A nanobody against a DUF559 domain-containing protein

The target was a DUF559 domain-containing protein from Sphingomonadaceae, possibly one domain of a longer chain. The nanobody's site covered the face of a helix, a neighbouring strand and the residues around them.

Target sequence: MPTIRPTNPHARTLRREATDAERALWARVRNRQVDGHKIRFQATLGPYVVDFLCAGKGLAIELDGSQHGEEADRTRTAWLEGQGYRVVRFSNVDVLQNLDGVLEAIRHQLAALPDVHDSPSPNPLPQAGEGF

Starting nanobody, numbered sequentially rather than by an antibody scheme: EVQLVESGGGLVQPGRSLTLSCAASGFTDGIDYMTWYRQAPGKQRELVAFIGGGKIYYADSVKGRFTISRDNAKNSIYLQMNSLRPEDTALYYCAALEMSGRGYISIYFYWGQGTQVTVSS

Predicted structure:
Amino acid sequence: MPTIRPTNPHARTLRREATDAERALWARVRNRQVDGHKIRFQATLGPYVVDFLCAGKGLAIELDGSQHGEEADRTRTAWLEGQGYRVVRFSNVDVLQNLDGVLEAIRHQLAALPDVHDSPSPNPLPQAGEGF
Amino acid sequence: EVQLVESGGGLVQPGRSLTLSCAASGFTDGIDYMTWYRQAPGKQRELVAFIGGGKIYYADSVKGRFTISRDNAKNSIYLQMNSLRPEDTALYYCAALEMSGRGYISIYFYWGQGTQVTVSS
């Protein structure tokens, strides 16, 4: 396990911006505010905790303010897509500076995806031909 | 440089039809979604219809009355509005959404200035 140094001002700033972005988006998607869809915050899927999940549509939404981790993000996305989720990622900058655009992108994704509740499995099955 | 220009609005009687047009220019890549919105005075912006990603979407309030179509050669979309009602009165504007990325989606969201539709006797 890597050792975290006690004071890293850059790491603290990035963590605060990530928290602010999550909070800003959650305030706008909670309580079925986006076309009546139930969106969960910090949902567990297998080895991952996704930032926002609409299970009824099979949509996972990830926020990222990190300048690194593109390989880990590819692995995470591949796993989630293999479980049948559509994965979208937004930068924390877009969330904080273009929240309305992020929300409209989410609305477009939700409207285009089929309902998942017809699946007999507790985990969603892969969604054929539903990519964007 | 990126421009969206709406046209085709006007004053019409209830039950009549109008066709709105939105011409897009200044894009170097393809547009993923083109969308019609409307906003009536004192009300929130409403998504009316979009076309993109091999899909067409209509809000419940217009389903069966409105038809969106796209002409890729003209880089334009249209909204055919049939059986118009007074509650369809609004400023109608188009938007273009460009979503791209290999792990992170970049969002470029562009708006037109709108064309007024008024449905009144």

All structures and outcomes here came from computational prediction, and none was confirmed by experiment.

At the start, the nanobody's Y33, T35, F50 and L97 surrounded H108 on the target helix, while framework Y37 hydrogen-bonded to target E104. CDR3 reached across to the strand, pairing its backbone with that of target R89.

The first mutant was G30S/I105V/I107V. G30 had no steady contact, I105 made the backbone pairing and touched target V88, and I107 lay against target F90 and V102. Predicted affinity increased greatly, and this became the current lead. S30 stayed off the interface, while V105 kept the pairing and shifted to F90. V107 added target G101 and A105, plus backbone hydrogen bonds to D94 and N98. The smaller valines probably let CDR3 settle closer, although their effects were not separated.

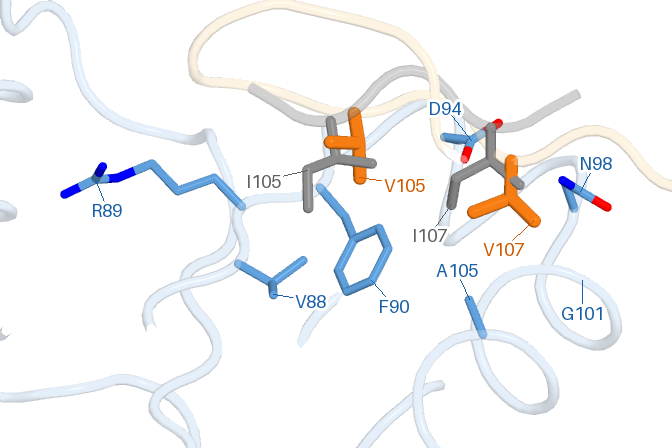
I105V and I107V near target V88, R89, F90, D94 and N98, with old side chains gray, new ones orange and target residues blue. Throughout, dashed lines are the polar contacts of just the one model drawn; the discussion ignores those that don't recur across predictions.

G53N/Y57R changed CDR2, where G53 had no regular partner and Y57 rested on target A111. The mutant ranked far lower and could not be placed reliably. Arginine may have been a poor substitute for a ring covering alanine, or the loop may have needed its glycine.

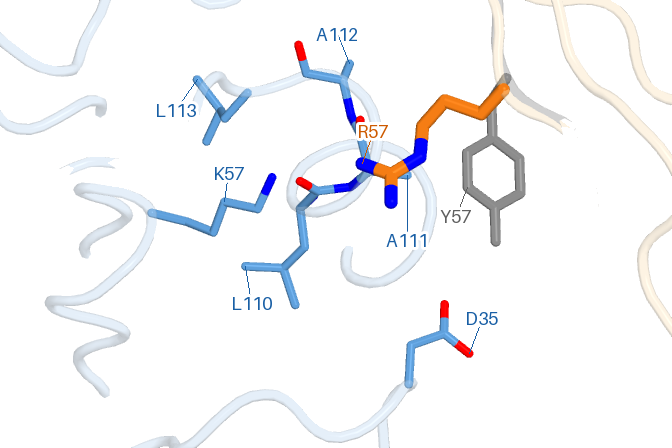
Y57R laid onto the earlier design's pose, near target K57, A111 and A112.

L97Y/Y104E replaced a leucine touching target A105 and H108, and a tyrosine that contacted target D64, R89 and F90 and hydrogen-bonded to D73. This was a much poorer predicted binder, with no dependable pose. Glutamate near two aspartates could have been repelled, and tyrosine might have crowded the helix.

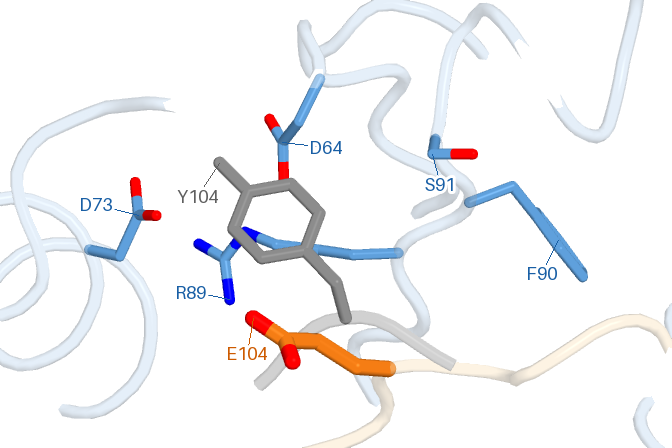
Y104E with target D64, D73, R89, F90 and S91.

In Y33Q/V107Y, the original tyrosine lay on target H108 and hydrogen-bonded to Q109, while the valine sat between target F90 and the helix. Predicted affinity decreased sharply. The binding geometry was uncertain, but a ring seemed too large for the valine's space.

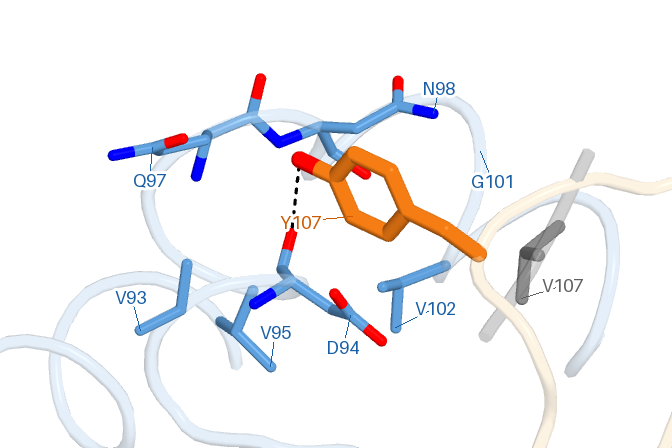
V107Y among target D94, N98, G101 and V102.

Next came G103V/F109I, at a glycine that grazed target R89 and a phenylalanine on target G101 and E104. The mutant ranked higher and became the current lead. I109 kept both contacts, and V103 reached target E70 and D73. Extra packing or a stiffer loop may have helped, but neither mutation was tested alone.

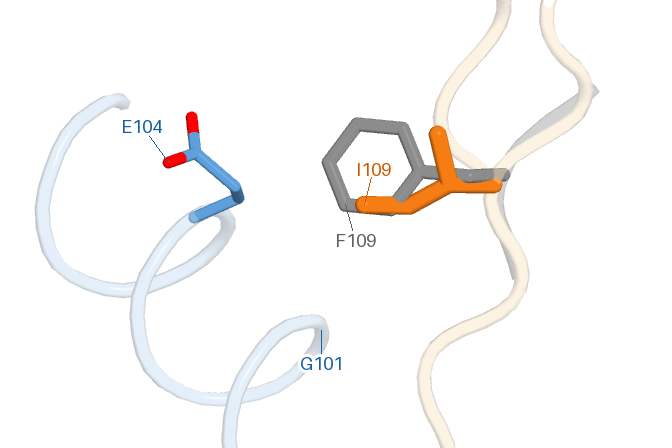
F109I beside target G101 and E104.

Y33H/S106Y altered the partner of target H108 and Q109, along with a serine that only brushed target D94. It was far inferior by the score and gave no trustworthy complex. Histidine may have fallen short of Q109, or the new tyrosine may have lacked room.

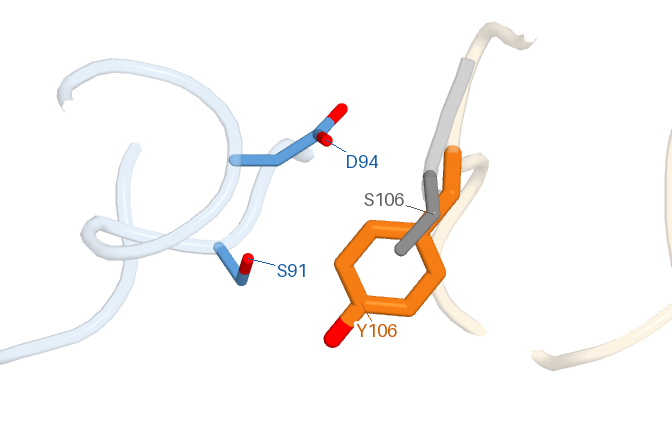
S106Y laid onto the earlier design's pose, beside target S91 and D94.

Y33T/Y57F/I109T changed three residues along the target helix, which touched H108 and Q109, A111, and G101 and E104, respectively. The mutant was predicted to bind much more weakly. T33 kept H108 but lost the Q109 hydrogen bond, F57 had no steady contact, and T109 only skimmed the surface. The cost probably reflected looser packing in several places.

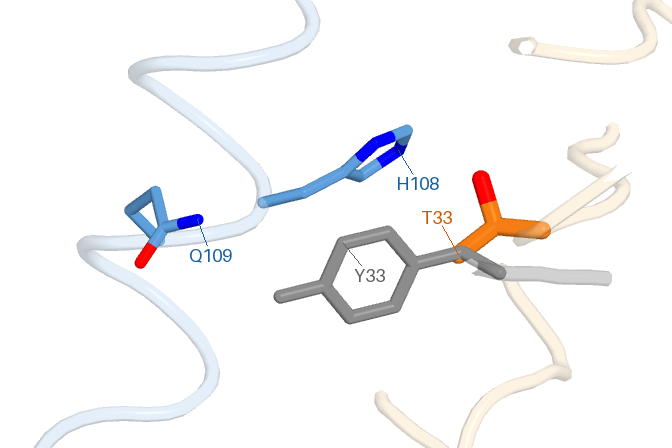
Y33T with target H108 and Q109.

Y33W/Y104N exchanged the tyrosines that hydrogen-bonded to target Q109 and D73. It ranked far below the current lead. W33 still met H108 and N104 touched only target R89, so both bonds were gone, as was the bond from binder V107 to target D94. Ring size apparently did not replace the hydroxyl at 33, though the loss at 104 could have dominated.

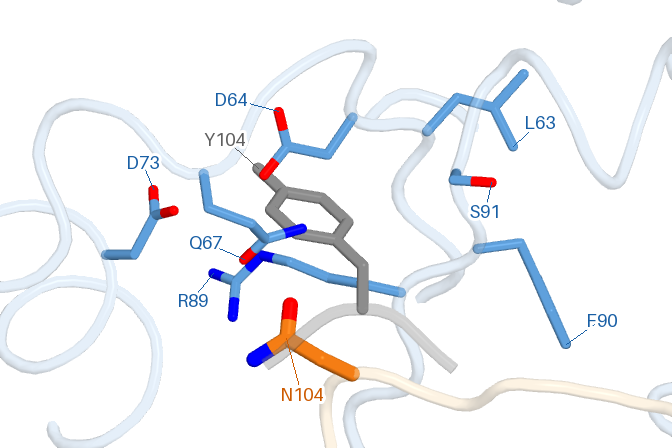
Y104N near target D64, D73, R89 and F90.

In Y57V/R102H/V107T, the old residues covered target A111, lightly touched E70 and filled the space beside F90, respectively. A large decrease in predicted affinity followed, and no pose was convincing. Threonine has nearly valine's shape, so burying its hydroxyl was one plausible cost, and losing the ring at 57 another.

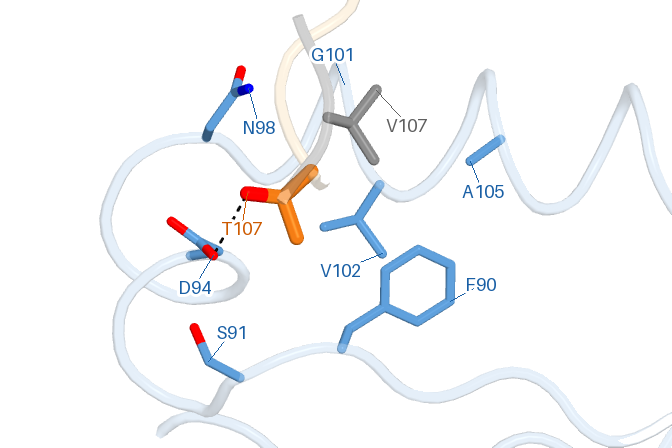
V107T surrounded by target F90, G101, V102 and A105.

Y33F/Y57D removed the hydroxyl directed at target Q109 and put an acid in place of the ring on target A111. The result was a far poorer predicted binder. Without a reliable structure, a missing hydrogen bond and a charge against a nonpolar patch remained only possible explanations.

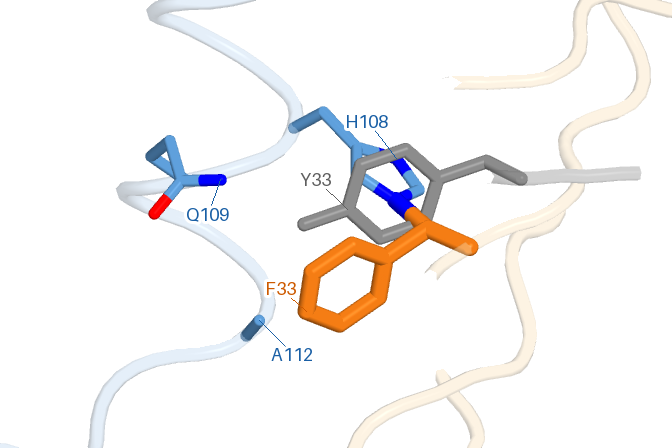
Y33F with target H108, Q109 and A112.

L97Y/V107I enlarged the leucine on target E104, A105 and H108 and restored the starting isoleucine beside target F90. It ranked much lower, with its placement unresolved. Both changes added bulk near A105, which suggested crowding, although the starting design had accommodated I107.

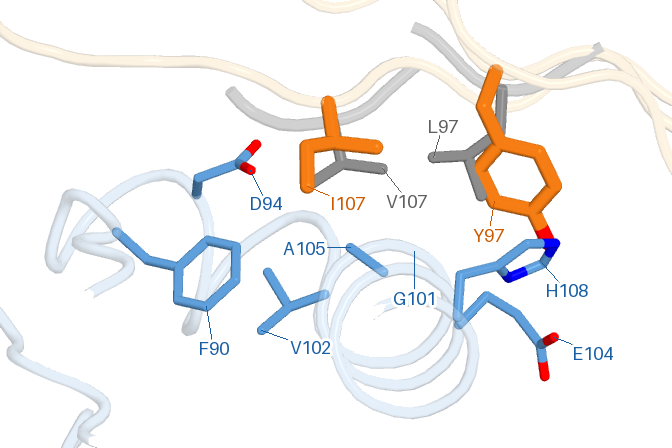
L97Y and V107I laid onto the earlier design's pose, with target F90, V102, E104, A105 and H108.

Y57I/Y104V put branched aliphatic residues in place of the tyrosines on target A111 and the D64/D73 patch. By the score it was greatly inferior. I57 retained A111, and V104 touched target R89, F90 and S91 but neither aspartate. Several contacts elsewhere also disappeared. As with asparagine, the residue at 104 seemed too short to do tyrosine's job.

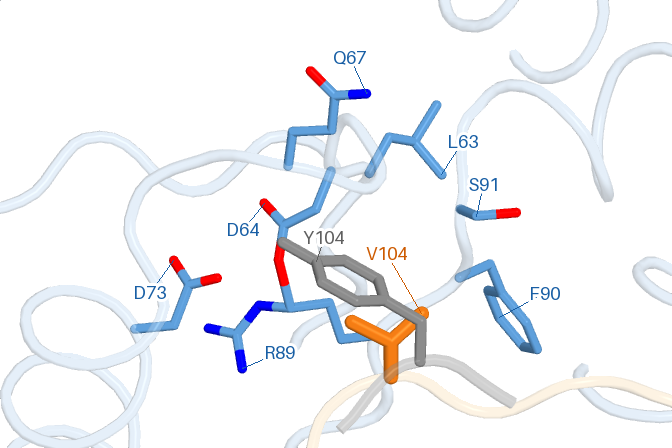
Y104V near target D64, D73, R89, F90 and S91.

K55S/V103Q changed a lysine resting on target A112 and the valine against target E70 and D73. This mutant was predicted to bind more tightly and became the current lead. S55 kept its packing and added a hydrogen bond to the A112 backbone, Q103 retained E70, and binder M99 regained a contact with target F90. Serine may have suited the end of the helix, and glutamine its acidic neighbour, but the credit could not be divided.

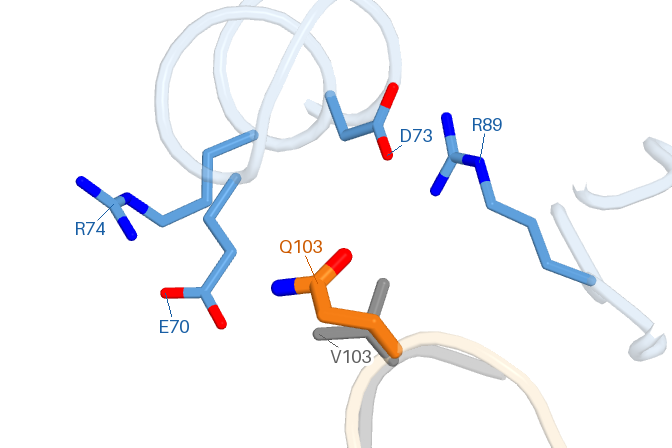
V103Q with target E70, D73, R74 and R89.

F50P/G54I replaced the ring spanning target H108, A111 and A112, and a glycine with no lasting contact. Predicted affinity fell steeply, and no credible arrangement emerged. Proline could have both removed packing and disturbed the nanobody's strand, while isoleucine might have strained the CDR2 turn.

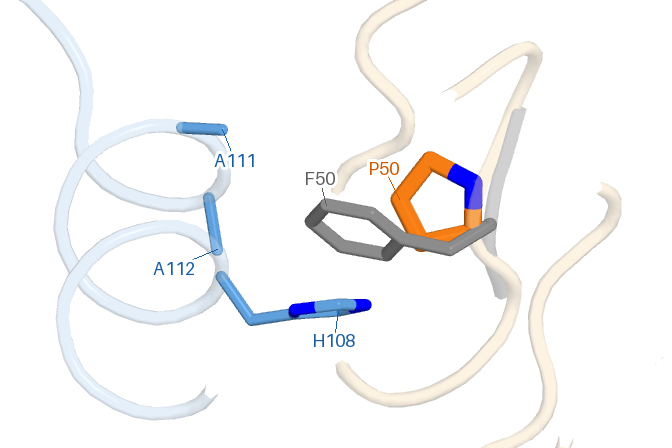
F50P laid onto the earlier design's pose, against target H108, A111 and A112.

V105I/S106N/V107L enlarged the three consecutive residues that paired with target R89, brushed S91 and D94, and nestled beside F90. This was a much poorer predicted binder, whose position could not be established. The segment probably lay too close to the target to accept the added volume.

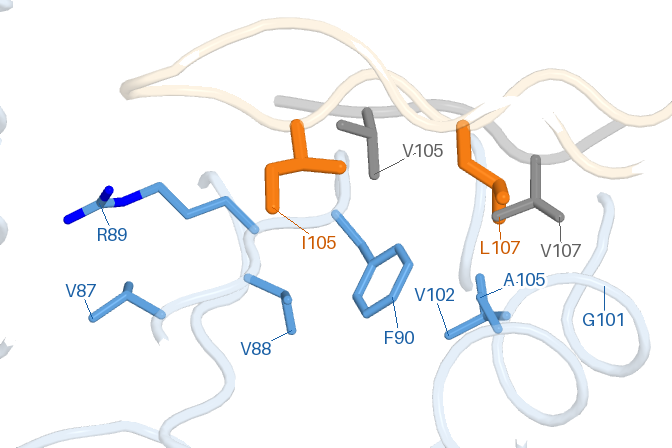
V105I and V107L near target V88, R89, F90, V102 and A105.

F50L/G54A returned to the ring on target H108, A111 and A112 and the nearby noncontacting glycine. The mutant ranked lower, though less drastically than F50P/G54I. L50 reached only H108, and A54 made no steady contact. Leucine seemed to preserve only part of the ring's coverage.

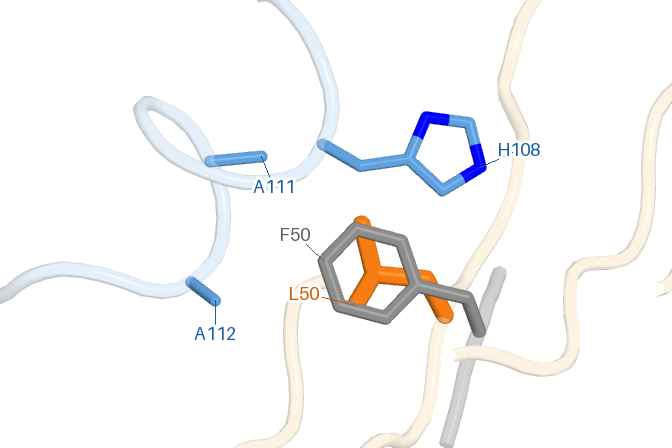
F50L against target H108, A111 and A112.

The best design overall was therefore the lead established by K55S/V103Q. It carried G30S/K55S/G103Q/I105V/I107V/F109I relative to the start, ranked far higher, and had a confidently predicted interface.

Final sequence: EVQLVESGGGLVQPGRSLTLSCAASGFTDSIDYMTWYRQAPGKQRELVAFIGGGSIYYADSVKGRFTISRDNAKNSIYLQMNSLRPEDTALYYCAALEMSGRQYVSVYIYWGQGTQVTVSS

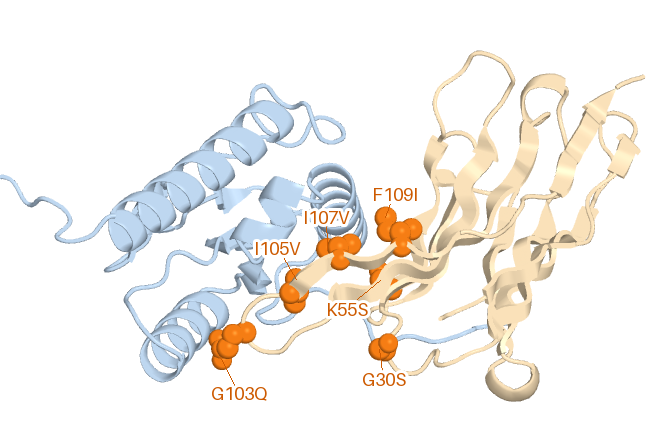
The final complex, with the target pale blue, the binder pale orange and side chains that differ from the start as orange spheres.

Taken together, the predictions favored a binder that held both the helix and the strand. In CDR3, they favored valine at 105, pairing with the target R89 backbone, and a compact nonpolar valine at 107 against target F90, G101, V102 and A105. Tyrosine at 104 supplied both broad packing and a hydrogen bond to target D73. Along the target helix, the preferred binder residues were Y33 for H108 and Q109, L97 beside H108, and aromatic F50 and Y57 over A111. The hydrogen bonds from binder T35 and Y37 were retained but never tested by mutation.

At the edges, the favored combination had serine at 55, glutamine at 103 and isoleucine at 109. The predictions disfavored mutants with extra bulk at 97 or 105 to 107, polarity at 107, charge at 57, or any tested replacement of Y33, F50 or Y104. Because every mutant combined mutations, these single-position preferences remained inferences.